# Fitting an antibody to a strand-centred site on a UPF0213 protein

A site built around β-strands poses two chemical problems at once: exposed backbone groups need hydrogen-bond partners, while nonpolar side chains need a surface of matching shape. On the target here, UPF0213 protein HMPREF0201_04142, helices and loops flank the strands and add acidic side chains, which are costly to bury without polar partners.

Target sequence: MTSWYLYLIRCTDNRLYTGITTDVSRRFAEHQAGKGAKALRGKGELTLVFHQPIGDRSQALRAEYRIKQLSKTQKERLVDGKVTLEDMLASLQGKTD

Starting antibody Fv: VH: QVQLQESGPGLVKPSETLSLTCTVSGFSVSSYQFHWVRQAPGKGLEWLGVIYSEDRTNYNTPFTSRLTISVDTSKNQFSLKLSSVTAADTAVYYCARETALALDHWGQGTLVTVSS VL: EIVLTQSPDFQSVTPKEKVTITCRASQSVYNVLHWYQQKPDQSPKLLIKHMKTLESGIPSRFSGSGSGTDFTLTINSLEAEDAATYYCQQSIQLPTTFGQGTKLEIK

Structure prediction before any mutation:
Amino acid sequence: MTSWYLYLIRCTDNRLYTGITTDVSRRFAEHQAGKGAKALRGKGELTLVFHQPIGDRSQALRAEYRIKQLSKTQKERLVDGKVTLEDMLASLQGKTD
Amino acid sequence: QVQLQESGPGLVKPSETLSLTCTVSGFSVSSYQFHWVRQAPGKGLEWLGVIYSEDRTNYNTPFTSRLTISVDTSKNQFSLKLSSVTAADTAVYYCARETALALDHWGQGTLVTVSS
Amino acid sequence: EIVLTQSPDFQSVTPKEKVTITCRASQSVYNVLHWYQQKPDQSPKLLIKHMKTLESGIPSRFSGSGSGTDFTLTINSLEAEDAATYYCQQSIQLPTTFGQGTKLEIK
Repeated sequence: MTSWYLYLIRCTDNRLYTGITTDVSRRFAEHQAGKGAKALRGKGELTLVFHQPIGDRSQALRAEYRIKQLSKTQKERLVDGKVTLEDMLASLQGKTD
Repeated sequence: QVQLQESGPGLVKPSETLSLTCTVSGFSVSSYQFHWVRQAPGKGLEWLGVIYSEDRTNYNTPFTSRLTISVDTSKNQFSLKLSSVTAADTAVYYCARETALALDHWGQGTLVTVSS
Repeated sequence: EIVLTQSPDFQSVTPKEKVTITCRASQSVYNVLHWYQQKPDQSPKLLIKHMKTLESGIPSRFSGSGSGTDFTLTINSLEAEDAATYYCQQSIQLPTTFGQGTKLEIK
């Protein structure tokens, strides 16, 4: 019954970080305190700009893998609401090979 | 020129179902997360729920048994149904669009009165 | 659920003065706090997102600041058109919640 979330974090250098978690608030706190991903350490103030429930752990892991391969421009379209997460994942489905 | 417009009956009898539609223009309903928020007369804002996709919604805890939010992509609309209404459900109902976790566009609101 | 408590509930203000409204969260919401303005008989309008970022088209007299649980909306030189009710909102987690509102009236 625990739902996994996909989230995006904006750094002060304007890069977007992709992650998954069952508890967005807790995981964001870890990142902000420098106790999370190495890529986010020393990046200054972090800003959460996207979160959405995605399903079970397997669905979350697959989504994370696909979304991490996106360009910054493609991730910005998710943040700006120009494409849904579902549509973005569907467009990537044929590229797993 | 993003626009959201709520529509539906302004008067609903107690125990019946309140049904509203938000019509979206200027962008596709399939592109954004959409919220319903209501405001009882003279009161503050109360979040009702969000729809991410046809199969993905999240409802505020008091409403989980009575609330359904759905989307109709062919009409570029999303909808709210709130069953078993009482006078406490009298409010102005707003639809709103989310961008980057903030509600950056709101409809003009529609008053729904629950009265016999 | 995260409760947001605004202060004051009501403030009578004079044009040209600096006005400060506060929002306190029951637990940290980091910088994922937004401010809305609602004028009489209108829908809410987004003013400030993520604590301090001004939404496009909002006058520079509005600013936001804070840390974790304590947030402030400031109007540096109040104009008559700023008479409205102001709401804070957190969206760090679901359910997203709003403060109870702060009503500003012109003296």

All structures and effects on binding described here came from computation, not from experiment. Antibody residues are marked VH or VL and numbered sequentially along each chain; unmarked residues belong to the target.

In the starting model, VH L101 of CDR-H3 lay across the strand residues L48 to H51. CDR-H2 covered Q52 to I54 and reached E86, while CDR-H1 met the loop around K82. VL contacted the helix bearing F28 and the stretch from E45 to L48.

## Trial 1: VH Y52S/VL N31S

With VH Y52S/VL N31S, predicted binding worsened greatly. The VH Y52 ring had rested on Q52 and P53, and VL N31 had hydrogen-bonded to E45, T47 and the L46 backbone. The variant could not be placed reliably on the target. Serine may have been too short for either role, but the two effects were not separated.

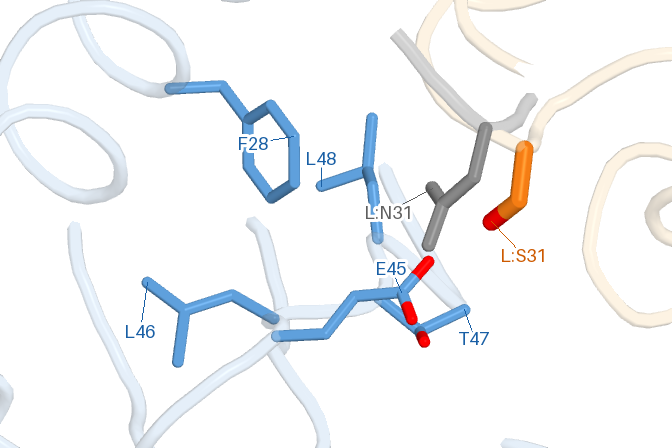
VL N31S, with the old side chain gray, the new one orange, and target residues including E45, L46 and T47 blue. Only one of the repeated predictions is pictured each time, with dashes for its possible hydrogen bonds; the description keeps to bonds found in a majority of the models.

## Trial 2: VH Q33R

Modelled binding by the VH Q33R variant surpassed that of the starting design. In CDR-H1, glutamine had only grazed F50 and Q52. Arginine settled against F50, and VH R56 gained contact with Q52. The longer side chain and its flat, charged end probably suited the aromatic ring. This substitution was carried forward.

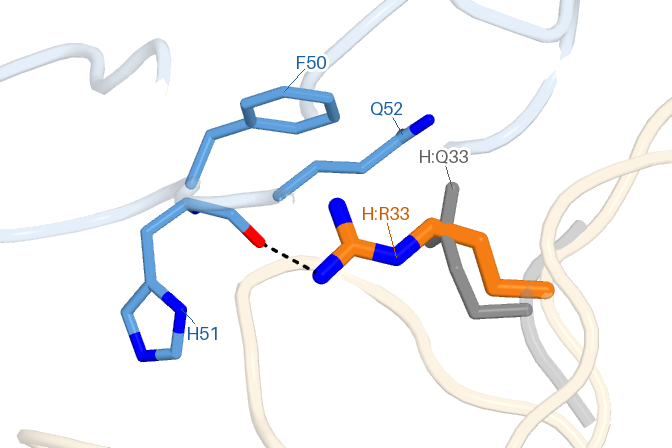
VH Q33R beside target F50, H51 and Q52.

## Trial 3: VH Y52P/VL L94W

Introduced into the best design so far, VH Y52P/VL L94W sharply loosened predicted binding. The tryptophan in CDR-L3 kept leucine's contact with H51 and added a hydrogen bond to it. Proline, however, reached Q52 without covering P53, and three other contacts disappeared: VH R33 with F50, VH R56 with Q52, and VL I92 with F28. Either substitution could have disturbed the wider fit.

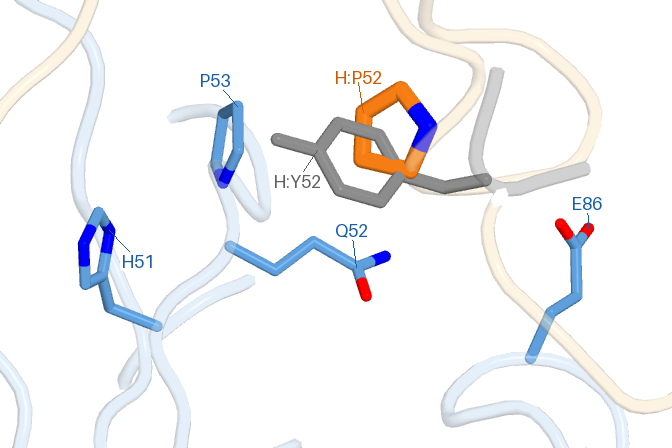
VH Y52P beside target Q52 and P53.

## Trial 4: VH R56Q/L101G

For VH R56Q/L101G, the computed outcome was strongly negative for binding. VH R56 had lain along Q52 to I54, hydrogen-bonded to the I54 backbone and formed a salt bridge with E86; glutamine touched only P53. Glycine, lacking a side chain, gave up the leucine's hold on L48 to H51. The neighbouring backbone hydrogen bond between VH A100 and V79 also vanished, perhaps because the loop became more flexible.

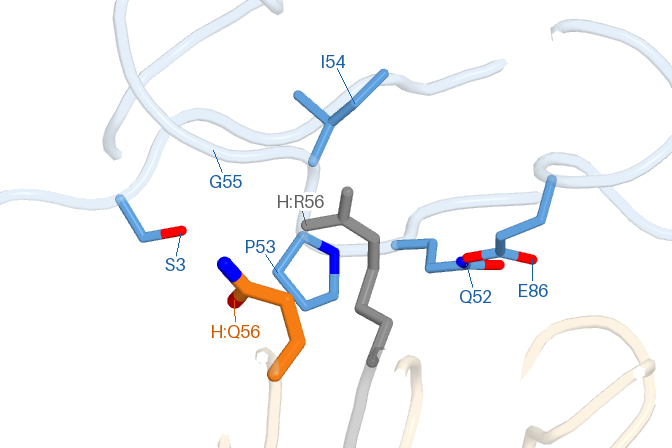
VH R56Q beside target P53, I54 and E86.

## Trial 5: VL I92S

VL I92S was predicted to harm binding. In CDR-L3, serine preserved the backbone hydrogen bond to H51 but lost isoleucine's packing against the helical residues S25 and F28. VL Y30 and VL Q93 gained hydrogen bonds to S25, which apparently did not repay the lost nonpolar contact.

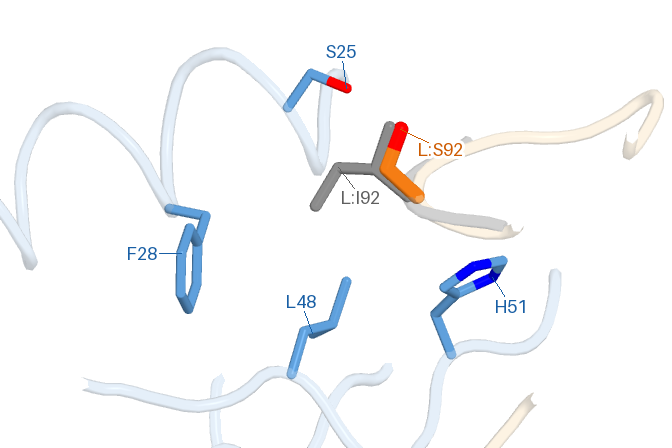
VL I92S beside target S25, F28 and H51.

## Trial 6: VH L101Y

Given VH L101Y, the variant was expected to bind far less well than the best design so far. Leucine had fitted against L48 to H51, whereas tyrosine yielded no dependable model of the complex. Its rigid ring may have been too large for the space over the strand.

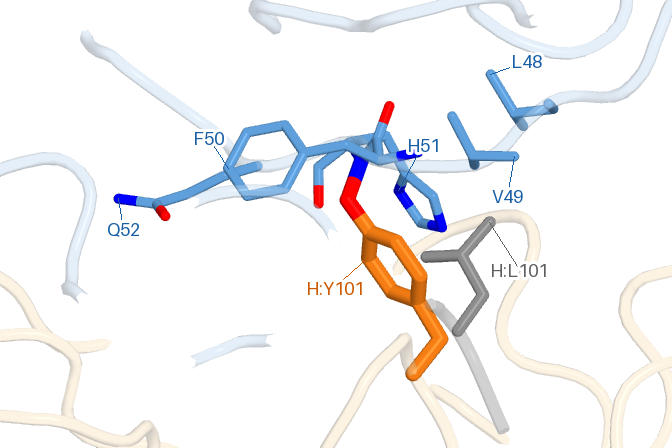
VH L101Y beside target L48 to Q52.

## Trial 7: VH A100M/VL I92N

With VH A100M/VL I92N, computed binding fell steeply. Methionine kept alanine's backbone hydrogen bond with V79 and added packing there. Asparagine hydrogen-bonded to S25, but lost isoleucine's packing on S25 and F28 and its backbone bond to H51. A penalty for polarity at VL 92 would agree with trial 5, although methionine may have contributed.

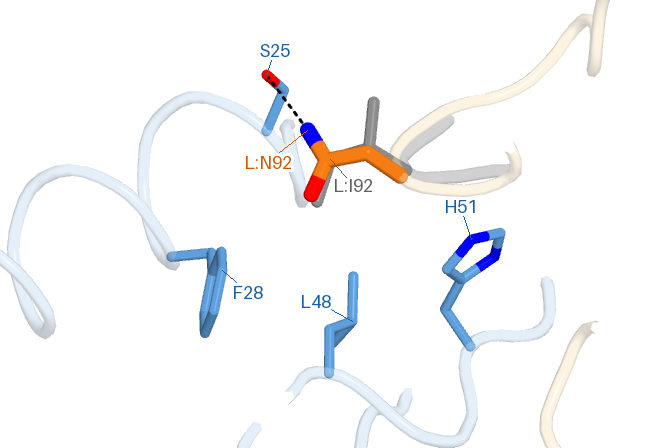
VL I92N beside target S25, F28 and H51.

## Trial 8: VH S31R

Predicted binding by the VH S31R variant trailed that of the best design so far. Arginine touched K82 just as serine had, while VH R56 lost contact with Q52. A bulky positive side chain was plausibly a poor neighbour for this lysine-bearing loop.

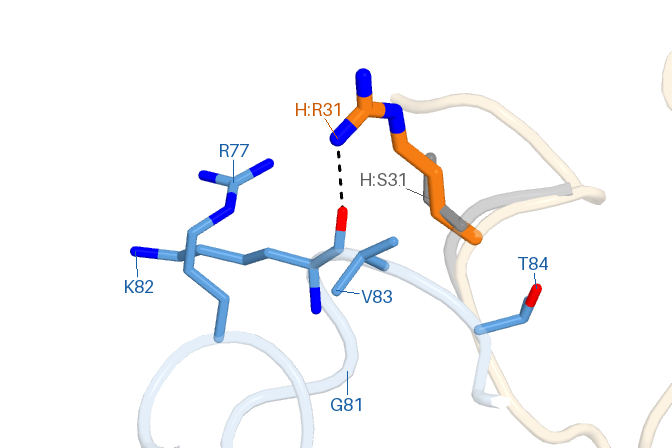
VH S31R beside target R77 and G81 to T84.

## Trial 9: VH S53N/R56L

Built into the best design so far, VH S53N/R56L roughly preserved modelled binding. Leucine still covered Q52 and P53 but gave up the I54 contacts and the E86 salt bridge; VL L94 also left H51. Asparagine added a hydrogen bond to E86, which serine had merely touched, and this may have offset the losses. The pair was not retained.

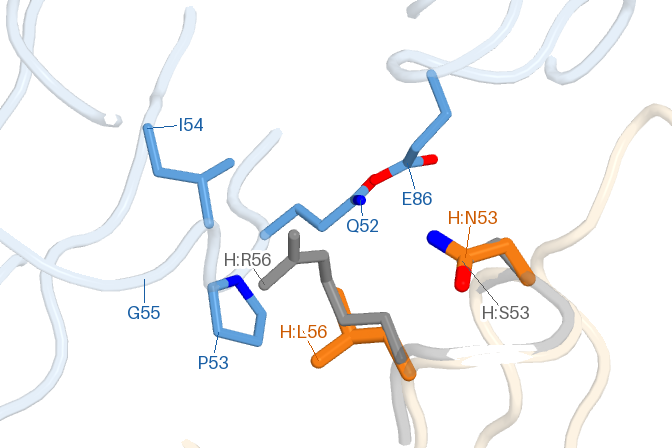
VH S53N/R56L beside target Q52, P53, I54 and E86.

## Trial 10: VH L101F

For VH L101F, the computed effect on binding was strongly negative. Replacing the leucine over L48 to H51 again left no trustworthy bound arrangement. Because phenylalanine lacks tyrosine's hydroxyl, ring size or shape was the likelier difficulty in both cases.

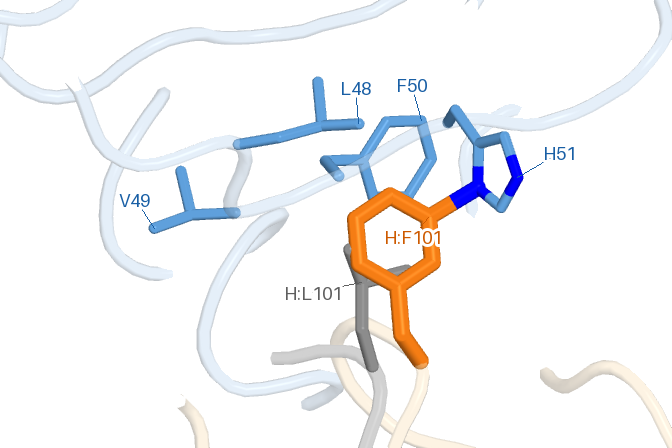
VH L101F beside target L48 to H51.

## Trial 11: VH R33P/VL Y30T

VH R33P/VL Y30T was very harmful to predicted binding. It removed both the arginine against F50 and the CDR-L1 ring against F28 and A29, and the variant's placement was too uncertain to assign new contacts. Lost packing or proline's constraint on the backbone could have been responsible.

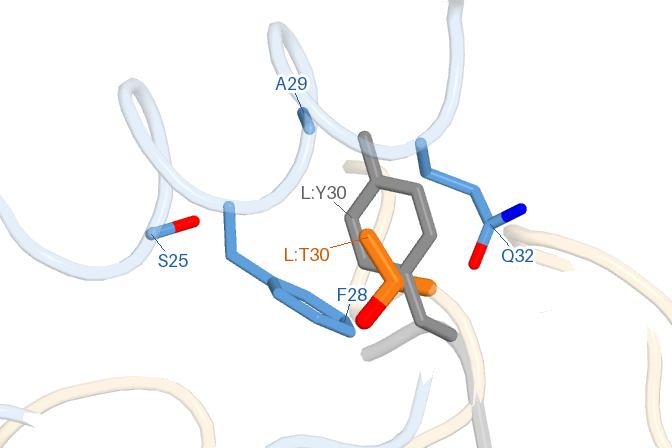
VL Y30T beside target S25, F28 and A29.

## Trial 12: VH T99R

Given VH T99R, the variant was expected to surpass the best design so far in binding. Threonine in CDR-H3 had touched D80 without complementing its charge. Arginine kept the contact and formed a salt bridge, the likely source of the gain. Elsewhere, VH R33 gained a hydrogen bond to Q52, while VL N31 lost its bond to T47 and VL L94 its packing on H51. The substitution was carried forward.

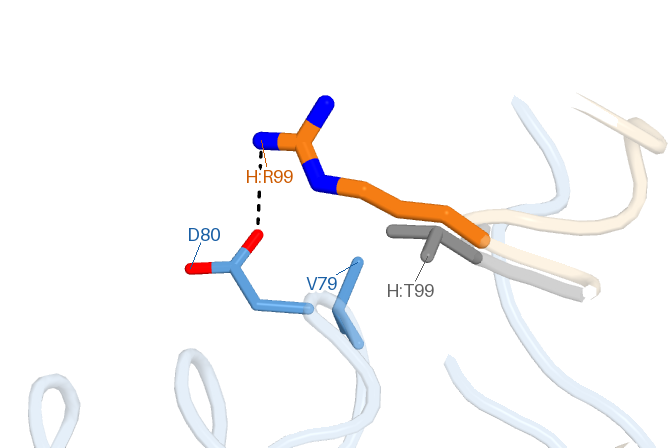
VH T99R beside target V79 and D80.

## Trial 13: VH S31G/VL L94M

With VH S31G/VL L94M, predicted binding improved. Serine had touched K82 and hydrogen-bonded to the G81 backbone, whereas glycine only skimmed that loop. However, VH F27 now reached G81, and VH S53 touched T84 and hydrogen-bonded to E86. Methionine rested against H51, which leucine had by then scarcely reached. Glycine may have let VH settle closer, and flexible methionine may have filled a gap, but neither was tested alone. Both were carried forward.

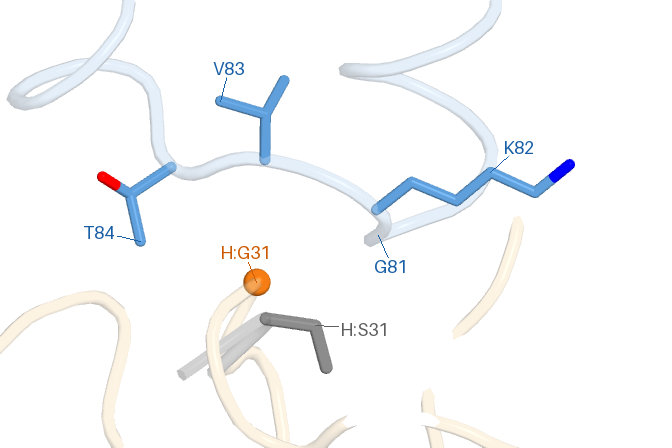
VH S31G beside target G81 to T84.

## Trial 14: VH G31V

Modelled binding by the VH G31V variant fell behind that of the best design so far. Valine packed against G81 and K82, and VL N31 regained its bond to T47, but the contacts just gained by VH F27 and VH S53 disappeared. The branched side chain probably held its neighbours away from the target.

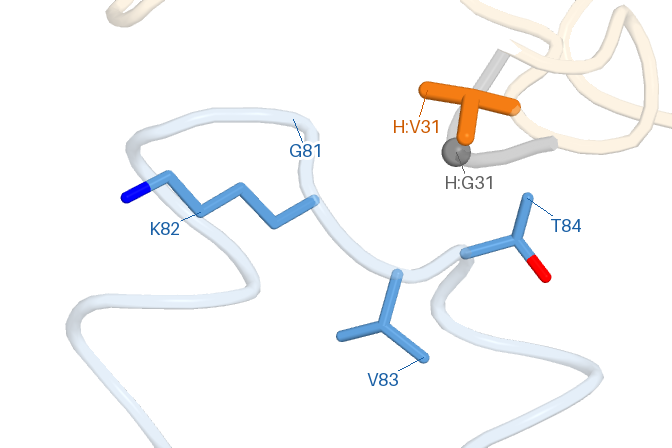
VH G31V beside target G81 to T84.

## Trial 15: VH R99K

Introduced into the best design so far, VH R99K left predicted binding about the same. Lysine touched D80 without arginine's salt bridge, suggesting that a long, positive side chain nearby mattered more than the exact pairing. Arginine was retained.

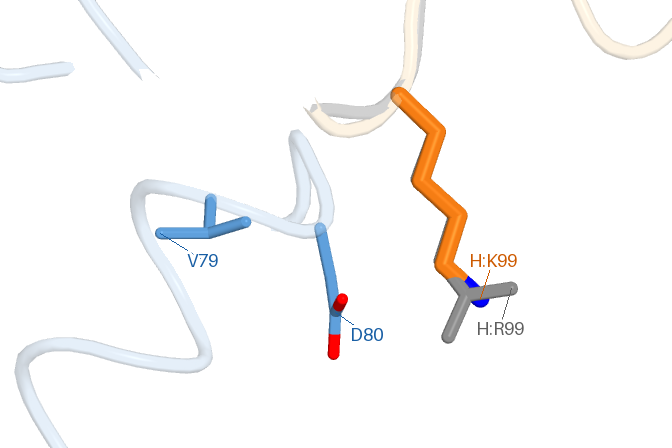
VH R99K beside target V79 and D80.

## What this target wants from a binder

The best design overall came from trial 13. It combined VH S31G/Q33R/T99R with VL L94M and was predicted to bind far better than the start, in a confidently modelled complex.

Final sequence: VH: QVQLQESGPGLVKPSETLSLTCTVSGFSVSGYRFHWVRQAPGKGLEWLGVIYSEDRTNYNTPFTSRLTISVDTSKNQFSLKLSSVTAADTAVYYCARERALALDHWGQGTLVTVSS VL: EIVLTQSPDFQSVTPKEKVTITCRASQSVYNVLHWYQQKPDQSPKLLIKHMKTLESGIPSRFSGSGSGTDFTLTINSLEAEDAATYYCQQSIQMPTTFGQGTKLEIK

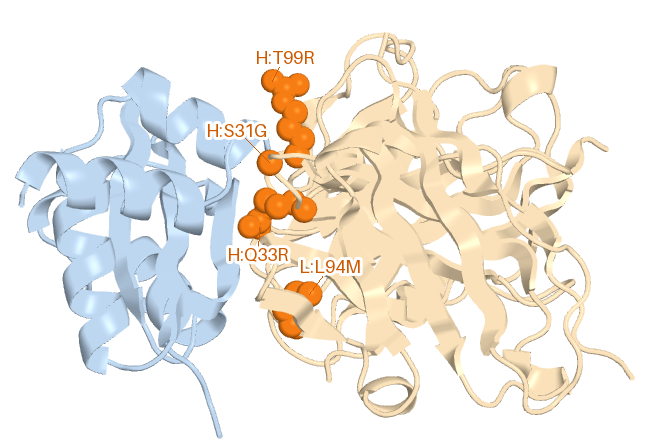
The final complex, with the target pale blue, the antibody pale orange and side chains that differ from the start as orange spheres.

At the central strand, the predictions favoured leucine at VH 101 and arginine at VH 33 against F50. Around it, they favoured nonpolar isoleucine at VL 92 against F28 and arginine or lysine at VH 99 beside D80. Glycine at VH 31 and methionine at VL 94 were favoured as a pair.

VH Y52 and VL Y30 supplied aromatic packing and VL N31 supplied hydrogen bonds, although the case for keeping them rested on paired substitutions. The salt bridge from VH R56 was dispensable when leucine replaced it alongside asparagine at VH 53.

The predictions argued against aromatic rings at VH 101, small polar residues at VL 92, and arginine or valine at VH 31. Variants containing glycine at VH 101 or proline at VH 33 or VH 52 also fared badly. An added contact was not enough when the surrounding fit suffered.